Client: The target is homoarginine-6-hydroxylase 2-ODD-C23.2 from Arabidopsis thaliana, and the site is a patch of loops and adjoining helices.

Target sequence: MVIYHRKVVFTYVRAKRFYHFLNIEMVTDFKSLLPVIDISPLLAKCDDFDMAEDAGVVEVVGKLDRACRDVGFFYVIGHGISDDLINKVKEMTHQFFELPYEEKLKIKITPTAGYRGYQRIGVNFTSGKQDMHEAIDCYREFKQGKHGDIGKVLEGPNQWPGNPQEYKDLMEKYIKLCTDLSRNILRGISLALGGSPYEFEGKMLRDPFWVMRIIGYPGVNQENVIGCGAHTDYGLLTLINQDDDKTALQVKNVDGDWIPAIPIPGSFICNIGDMLTILSNGVYQSTLHKVINNSPKYRVCVAFFYETNFEAEVEPLDIFKEKHPRKETSQVAKRVVYGQHLINKVLTTFANLVENS

Starting 88-residue minibinder: SEELIKQAEWLLLEVKYLIFEARLLMEQGDLEEARRLLQEATELINKAQEIVDRALKLNPDSEEAKRLLEEVKKLIDRLEQLLEEIKN

Co-folded model of the target and the binder:
């Protein structure tokens, strides 16, 4: 009964928003805009027992629902992470990637380093095409033995640059803030799907794994250089912190068009991943995106991936199966084991890296 | 230590979920079921308090354990308030 009332209200709000958007109109191309969501009302109430009833939270939740049903990408403002920290993360990353190649290799990715570390330009491939970027791969650290034989390959510390010297401490502070921000956004997304705030904090989700890719895209004098081929993200939610001065990220909308994700200073770009698609019973679809470089400037992107627990067996949540039933398919939904998939991807990626070196 | 802090955090999440469900039941007029959920939440918060007290004995300077103790106190007050509302 409550579900039917929310559907009617939701449809009305979408129609009204679409009409209003057209009338505001003539400043920008309607197709090229990603939603900008001020989440400060959500953050102000996200620990409150009656947050679902707060008018500010209700408004943010509606915007999250529309963005996740439509393009699956949005800008986040009012997130409470300082501009100084966001910019310093990018500044120190620029400093590291400017070092001589031999210095960067001191932290190169190896099996004995837990598959953590630096990857040089040109060793990564997406859909058989070379990606023109360099990167540092980082993963959540965990106690030896915590995740059994499967997790053993990722045991050990991340390999942080020693130059700049403060890099590790900065990034660990940043990761904590991104983890907390992602959890709070997911409380809004849980409400948007018609659940309690805490549906993404259940037993298999409340101790999340995370992945961080720290990416450098060399400057180019050519058009349409592939920095990163088209893909979807695997986890729940991605936070992207990128350089402000060039647009390179492209997102595939529901009409099949590639639209630019123009940087907004001080914002994060946020998108949903494959595990969220599964958990939401397909209501929210993860979105193809790519990086196409047309700039002579070096560009940095720091991507934080908020995931499930390492051992999670991921399947549609019962509450979302009930609220958003699938019509046509008799689903024999196989459970996806997150940690097994991650390890398989890590091992396959490294084997390909060795083969192409 | 760190494991005790995690256990307490997870118990507090479950308490918050039970309070959320109990408030929905109170709005629907199902006060008997709401009371049962609040009583379950009370049992879990008492267990969480014991775990936080043990964490503080192991490390009295833990900022995390101190924050959890404050949260336990706030949740106990909220549970008492909600149980009193059901009486009326």
């Amino acid at each position: 009964m409550v579900i039917y009332h929310r559907k009617v209200v939701f449809t009305y709000v979408r129609a009204k928003r679409f009409y209003h958007f057209l009338n505001i109109e003539m400043v920008t191309d309607f197709k090229s805009l990603l939603p900008v969501i001020d989440i400060s009302p959500l953050l102000a109430k996200c620990d409150d027992f009656d947050m679902a009833e707060d008018a500010g939270v209700v408004e943010v939740v509606g915007k999250l629902d529309r963005a996740c049903r439509d393009v699956g990408f949005f800008y986040v403002i009012g997130h409470g992470i300082s501009d100084d920290l966001i910019n310093k993360v990018k500044e120190m990353t620029h400093q590291f990637f400017e070092l001589p190649y031999e210095e960067k290799l001191k932290i190169k990715i190896t099996p004995t380093a837990g598959y953590r570390g630096y990857q040089r330009i040109g060793v990564n491939f997406t859909s058989g095409k070379q990606d023109m970027h360099e990167a540092i791969d980082c993963y959540r650290e965990f106690k030896q033995g915590k995740h059994g034989d499967i997790g053993k390959v990722l045991e050990g510390p991340n390999q942080w640059p020693g130059n700049p010297q403060e890099y590790k401490d900065l990034m660990e502070k940043y990761i904590k803030l991104c983890t907390d921000l992602s959890r709070n956004i997911l409380r809004g997304i849980s409400l948007a799907l018609g659940g309690s705030p805490y549906e993404f904090e259940g037993k298999m989700l409340r101790d999340p794994f995370w992945v961080m890719r720290i990416i450098g895209y060399p400057g180019v004098n050519q058009e349409n250089v592939i920095g990163c081929g088209a893909h979807t993200d695997y986890g729940l939610l991605t936070l992207i912190n990128q350089d402000d001065d060039k647009t390179a990220l492209q997102v595939k909308n529901v009409d099949g068009d590639w639209i630019p994700a123009i940087p907004i200073p001080g914002s994060f770009i946020c998108n949903i991943g494959d595990m969220l698609t599964i958990l939401s019973n397909g209501v929210y679809q993860s979105t193809l995106h790519k990086v196409i470089n047309n700039s002579p400037k070096y560009r940095v992107c720091v991507a934080f991936f908020y995931e499930t627990n390492f051992e999670a067996e991921v399947e549609p949540l019962d509450i979302f199966k009930e609220k958003h039933p699938r019509k046509e398919t008799s689903q024999v939904a196989k459970r996806v084991v997150y940690g097994q998939h991650l390890i398989n991807k890590v091992l396959t990626t490294f084997a390909n890296l060795v083969e192409n070196s | 230590s760190e494991e005790l802090i995690k256990q307490a955090e997870w118990l507090l999440l479950e308490v918050k979920y039970l309070i959320f469900e109990a408030r929905l039941l109170m709005e629907q007029g199902d006060l008997e079921e709401a009371r049962r959920l609040l009583q379950e939440a009370t049992e879990l918060i008492n267990k969480a308090q014991e775990i936080v007290d043990r964490a503080l004995k192991l490390n009295p300077d833990s900022e995390e354990a101190k924050r959890l103790l404050e949260e336990v106190k706030k949740l106990i007050d909220r549970l008492e308030q909600l149980l009193e509302e059901i009486k009326n």

How do they meet?

Consultant: Mostly through binder helix 1, where W10 lies against target R206 and D207, and L13, K16, Y17 and F20 cover the target's S196 to E201 loop. Binder R23 pairs with target E53, while I19 joins L75 and R78 of helix 3 around target F49. All structures and binding changes here are computed predictions, unconfirmed by measurement.

Client: Is L24M/K74R favourable or unfavourable for binding?

Consultant: Slightly unfavourable, by prediction. Neither position 24 in helix 1 nor 74 in helix 3 holds a steady target contact before or after, so the contacts don't explain it. The start remains the incumbent, our best design so far.

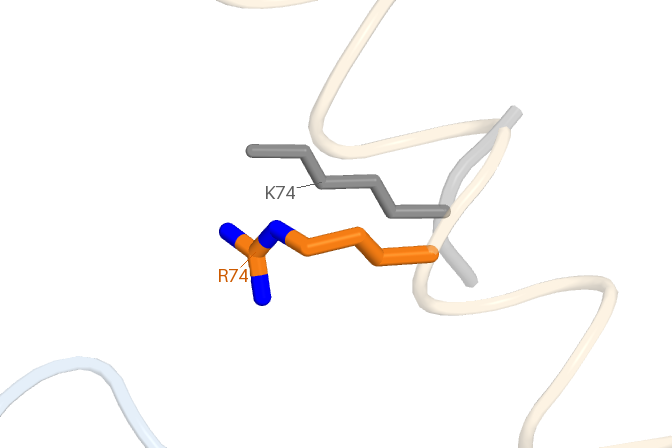
Close-up of K74R, with the old side chain gray and the new orange; target residues, blue in close-ups, are too distant to appear here. Throughout, dashed lines are the polar contacts of just the one model drawn; the text follows the consensus of the predictions, so the two can differ.

Client: Would Y17F/L24M be a stronger or a weaker candidate?

Consultant: Weaker, the prediction suggests. Binder Y17 rests on target S196 and Y198. Without the hydroxyl, F17 keeps Y198 but trades S196 for E199 and G202. Tyrosine may seat the ring better, though L24M, still out of contact, comes with it.

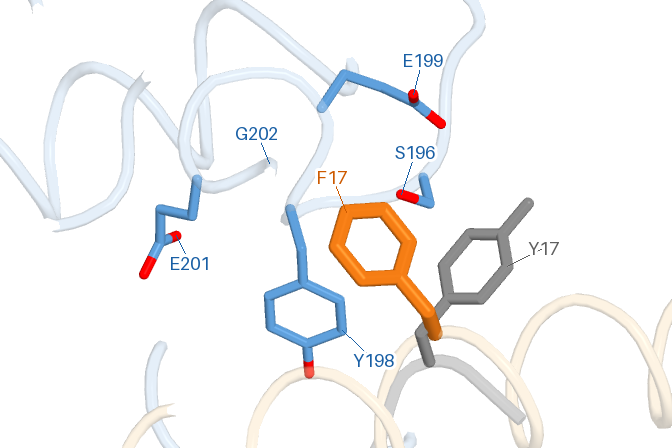
Y17F beside target S196, Y198, E199, E201 and G202.

Client: Suppose R23N/L75W is present. Does the binder become poorer or better?

Consultant: Far poorer, as modelled, and it can no longer be placed reliably on the target. Asparagine is short and neutral, so it cannot replace the salt bridge from binder R23 to target E53, and tryptophan may be too bulky where L75 meets target F49. Either could be responsible.

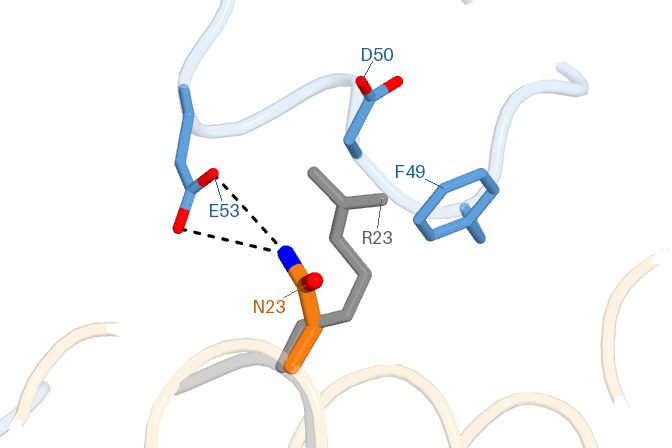
R23N near target F49, D50 and E53, with the old binder laid onto the new pose.

Client: Is F20W/L24M likely to make the binder stickier?

Consultant: Yes, it is predicted to be stickier. W20 keeps the contacts of F20 with target S196 and P197, and its larger ring also reaches A52. Binder R23 now meets target F49 as L75 leaves it, and binder R78 gains a salt bridge to target D50. M24 has no stable partner, so W20 is the likelier cause, but both substitutions enter the new incumbent.

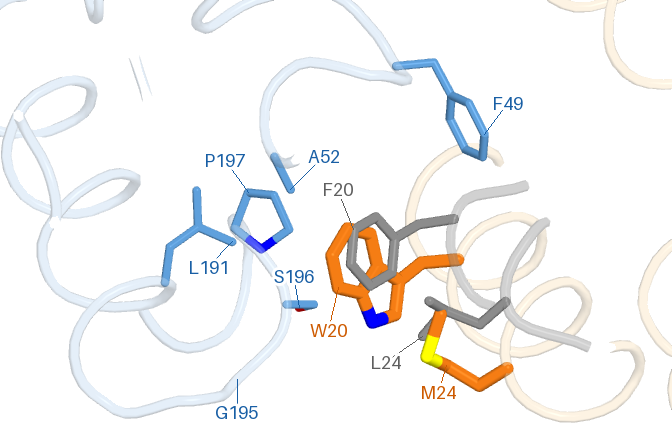
F20W/L24M with target F49, A52, L191, G195, S196 and P197.

Client: How does the W20F/R67E mutant compare with that incumbent?

Consultant: Its predicted binding is far worse. Returning to F20 gives up target A52, along with the contacts that binder R23 and R78 have just gained, while L75 returns to target F49. Position 67 in helix 3 has no lasting contact either way. Reversing its charge might be costly against a partly acidic site, but the contacts don't explain so large a drop.

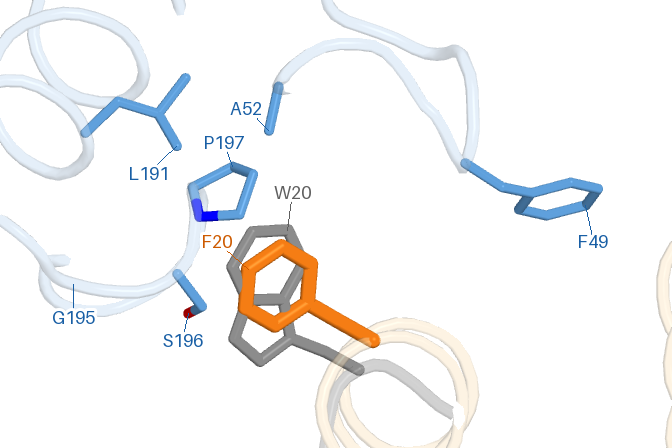
W20F with target F49, A52, L191, G195, S196 and P197.

Client: Is the effect of W20F/R67Y on affinity positive, negative or null?

Consultant: Negative, as computed. Y67 finds no steady partner, F20 again falls short of target A52, and binder I19 and R23 both come off target F49. That lost packing may outweigh any relief as binder K16 parts from the similarly charged target R187.

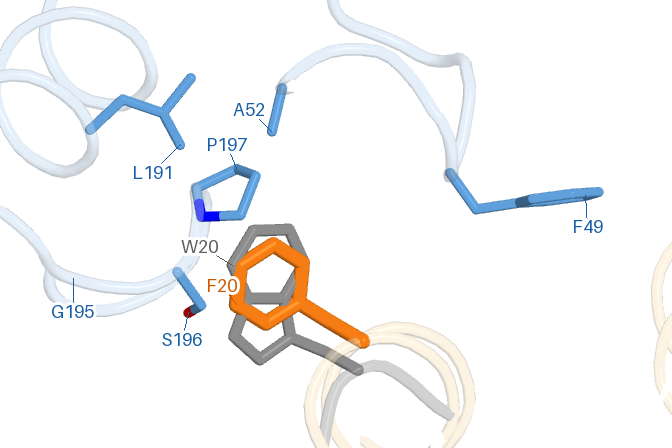
W20F beside target A52, S196 and P197.

Client: Does W20F/L75F favour binding or work against it?

Consultant: It is predicted to work against it. F75 reaches target F49, which the incumbent's L75 does not, but the A52 contact and the bridge from binder R78 to target D50 go. Like charges also approach, binder K6 near target K146 and binder E71 near target D47. The added ring apparently cannot compensate.

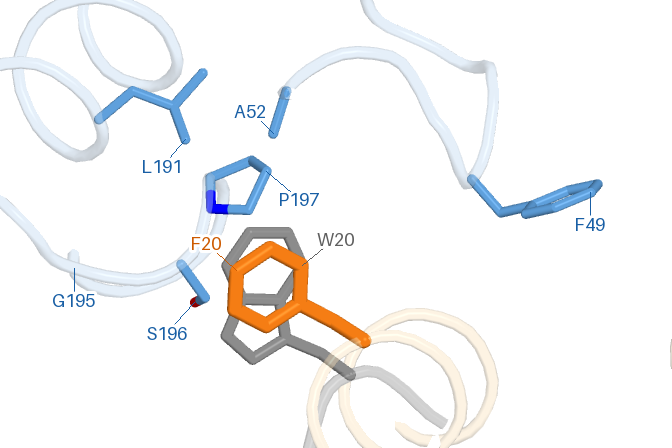
W20F near target F49, A52, S196 and P197.

Client: Would I19L/W20F make a stronger or a weaker candidate?

Consultant: Weaker, it seems from the model. L19 sits against target F49 as I19 does, F20 loses target A52, and binder E21 ends up near another acid, target E199. Reduced packing and charge repulsion are both plausible costs.

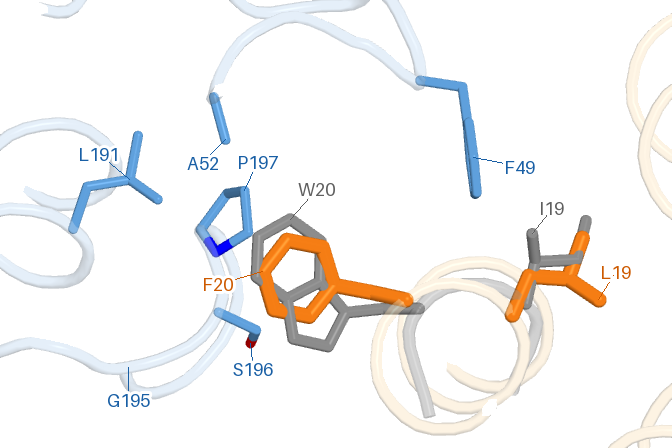
I19L/W20F with target F49, A52, S196 and P197.

Client: Suppose the binder carries E9W/W20F. Is it poorer or better?

Consultant: Much poorer, by prediction. E9 in helix 1 has no regular target contact, and W9 only grazes target R183 and R187. Trading an acid near two arginines for a poorly buried ring may hurt. F20 also loses target A52, binder R23 leaves target F49, and binder K6 nears target K146, so the cause cannot be isolated.

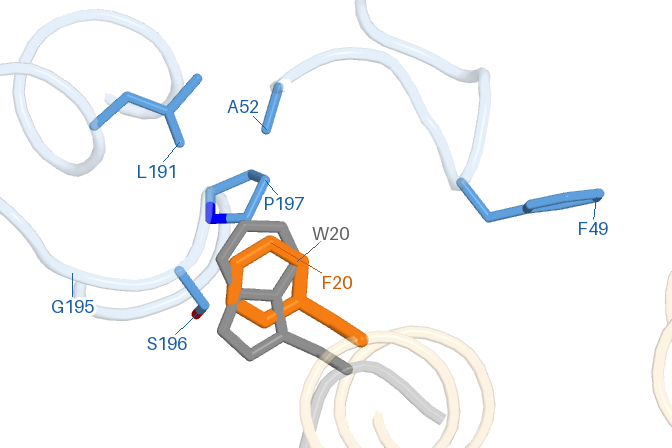
W20F alongside target A52, G195, S196 and P197.

Client: Is I19L/W20F/E21Y/K74L/L75A likely to be stickier toward the target?

Consultant: Yes, it is expected to be stickier, and the pose shifts. Where E21 has no steady partner, Y21 lies against target S196 and E199, hydrogen bonding to E199 and to the S196 backbone. Around target F49, binder L19 stays in contact, A75 and K16 move in, and L74 just brushes it. F20 keeps target S196 and P197 but not A52, binder R23 leaves F49, and R78 loses its bridge to target D50.

Since I19L/W20F alone is predicted to weaken binding, the gain presumably comes from the other three. Y21 is the most suggestive, with a ring to cover the loop and a hydroxyl to bond with it, but no mutant isolates it. All five pass into the incumbent.

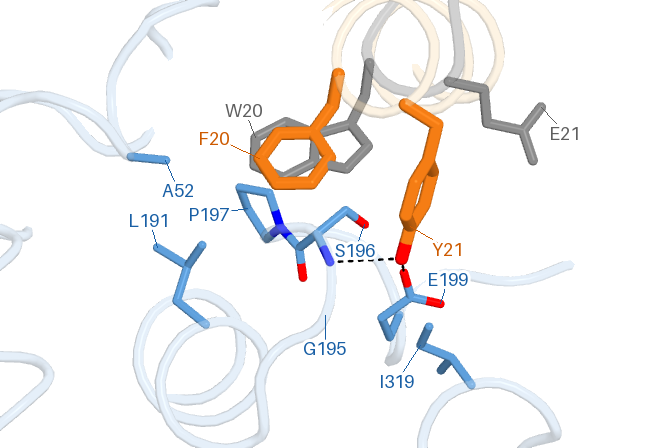
W20F/E21Y with target A52, S196, P197, E199 and I319.

Client: Is W10Q/L74G worse or better at binding than this incumbent?

Consultant: Worse, as modelled. Binder W10 spreads over target R206 and D207, whereas Q10 only skims R206, probably for want of a broad, flat ring. G74, like L74, hardly meets target F49, and glycine may loosen helix 3. The pose moves, and binder Y17 gains target V2, S196 and a hydrogen bond to the Y198 backbone, but Y21 loses its bond to the S196 backbone.

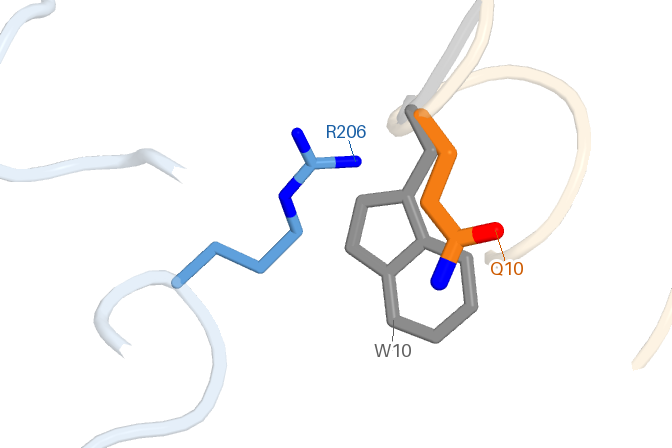
W10Q beside target R206, with the old binder laid onto the new pose.

Client: Is the effect of L13I/E14D on affinity positive, negative or null?

Consultant: Positive, by prediction. In helix 1, D14 forms a salt bridge with target R206 that E14 lacks, so the shorter acid may place its charge better. I13 keeps target E201 but releases Y198, which binder Y17 takes up. Binder W10 adds a hydrogen bond to the R206 backbone, and R23 a bridge to target D50. The substitutions cannot be credited separately, and both join the incumbent.

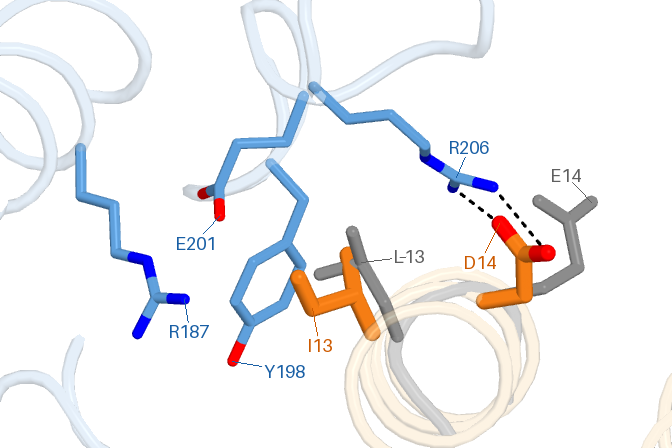
L13I/E14D with target R187, Y198, E201 and R206.

Client: Is I13Y/R23K favourable or unfavourable?

Consultant: Unfavourable, as computed. Y13 keeps target E201, adds R183 and R206, and hydrogen bonds to R183. New salt bridges link binder K16 and R67 to target D47, and binder E64 to target K176. However, R23 bridges both target D50 and E53, while K23 scarcely reaches E53, perhaps because lysine lacks arginine's wide, forked tip. Binder W10 also loses its backbone bond, and K16 leaves target F49. These losses seem to outweigh the gains.

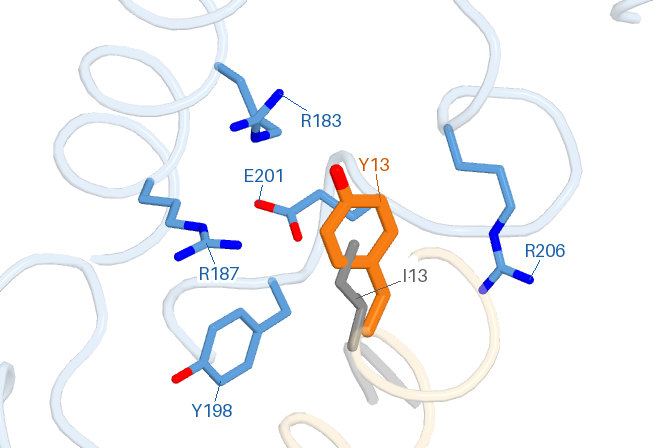
I13Y among target R183, R187, Y198, E201 and R206.

Client: Would D14R/L19V/R78I be a stronger or a weaker candidate?

Consultant: Far weaker, according to the prediction. R14 cannot pair with target R206 as D14 does, and finds no other steady partner. V19 and I78 still touch target F49, but isoleucine cannot keep the bridge from R78 to target D50. Binder W10 exchanges target D207 and its R206 backbone bond for G202 and K203. The broken charge pairs are a likely cause, though the smaller valine may contribute.

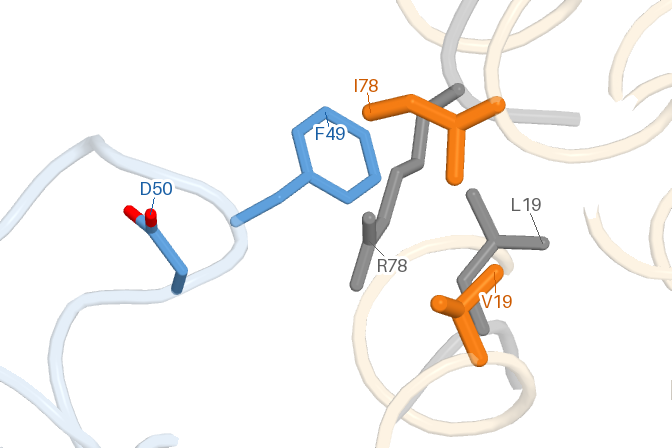
L19V/R78I with target F49 and D50.

Client: Which design comes out best overall?

Consultant: The one carrying L13I/E14D/I19L/E21Y/L24M/K74L/L75A. It is predicted to bind far better than the start, with a confidently modelled interface.

Final sequence: SEELIKQAEWLLIDVKYLLFYARMLMEQGDLEEARRLLQEATELINKAQEIVDRALKLNPDSEEAKRLLEEVKLAIDRLEQLLEEIKN

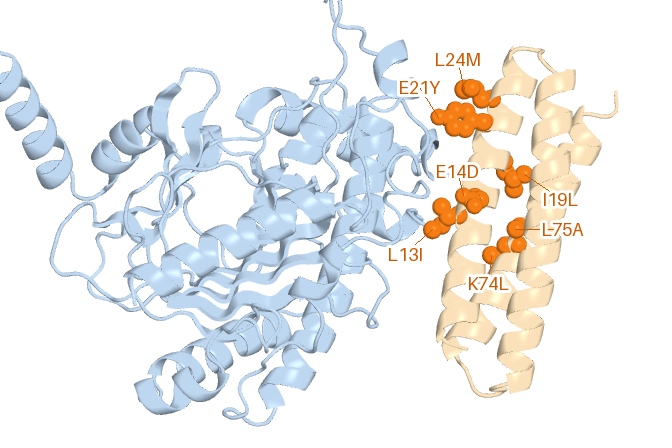
The whole final complex, target pale blue and binder pale orange, with side chains that differ from the start as orange spheres.

Client: So what does this target want from a binder?

Consultant: The predictions favour aromatic side chains along helix 1: W10 on target R206 and D207, Y17 on Y198, F20 on S196 and P197, and Y21 bonded to S196 and E199. Tryptophan at 20 also does well in the earlier background. Target F49 is best surrounded by binder L19 and the long stems of K16 and R78. Opposite charges flank this core, with binder E3 at target K143, D14 at R206, R23 at D50 and E53, and R78 at D50.

The predictions disfavour mutants that remove the ring at binder position 10 or the hydroxyl at 17, put a positive charge at 14, or replace R23 or R78. Bringing like charges together also tends to accompany losses. Because the substitutions come in groups, each of these preferences is an inference.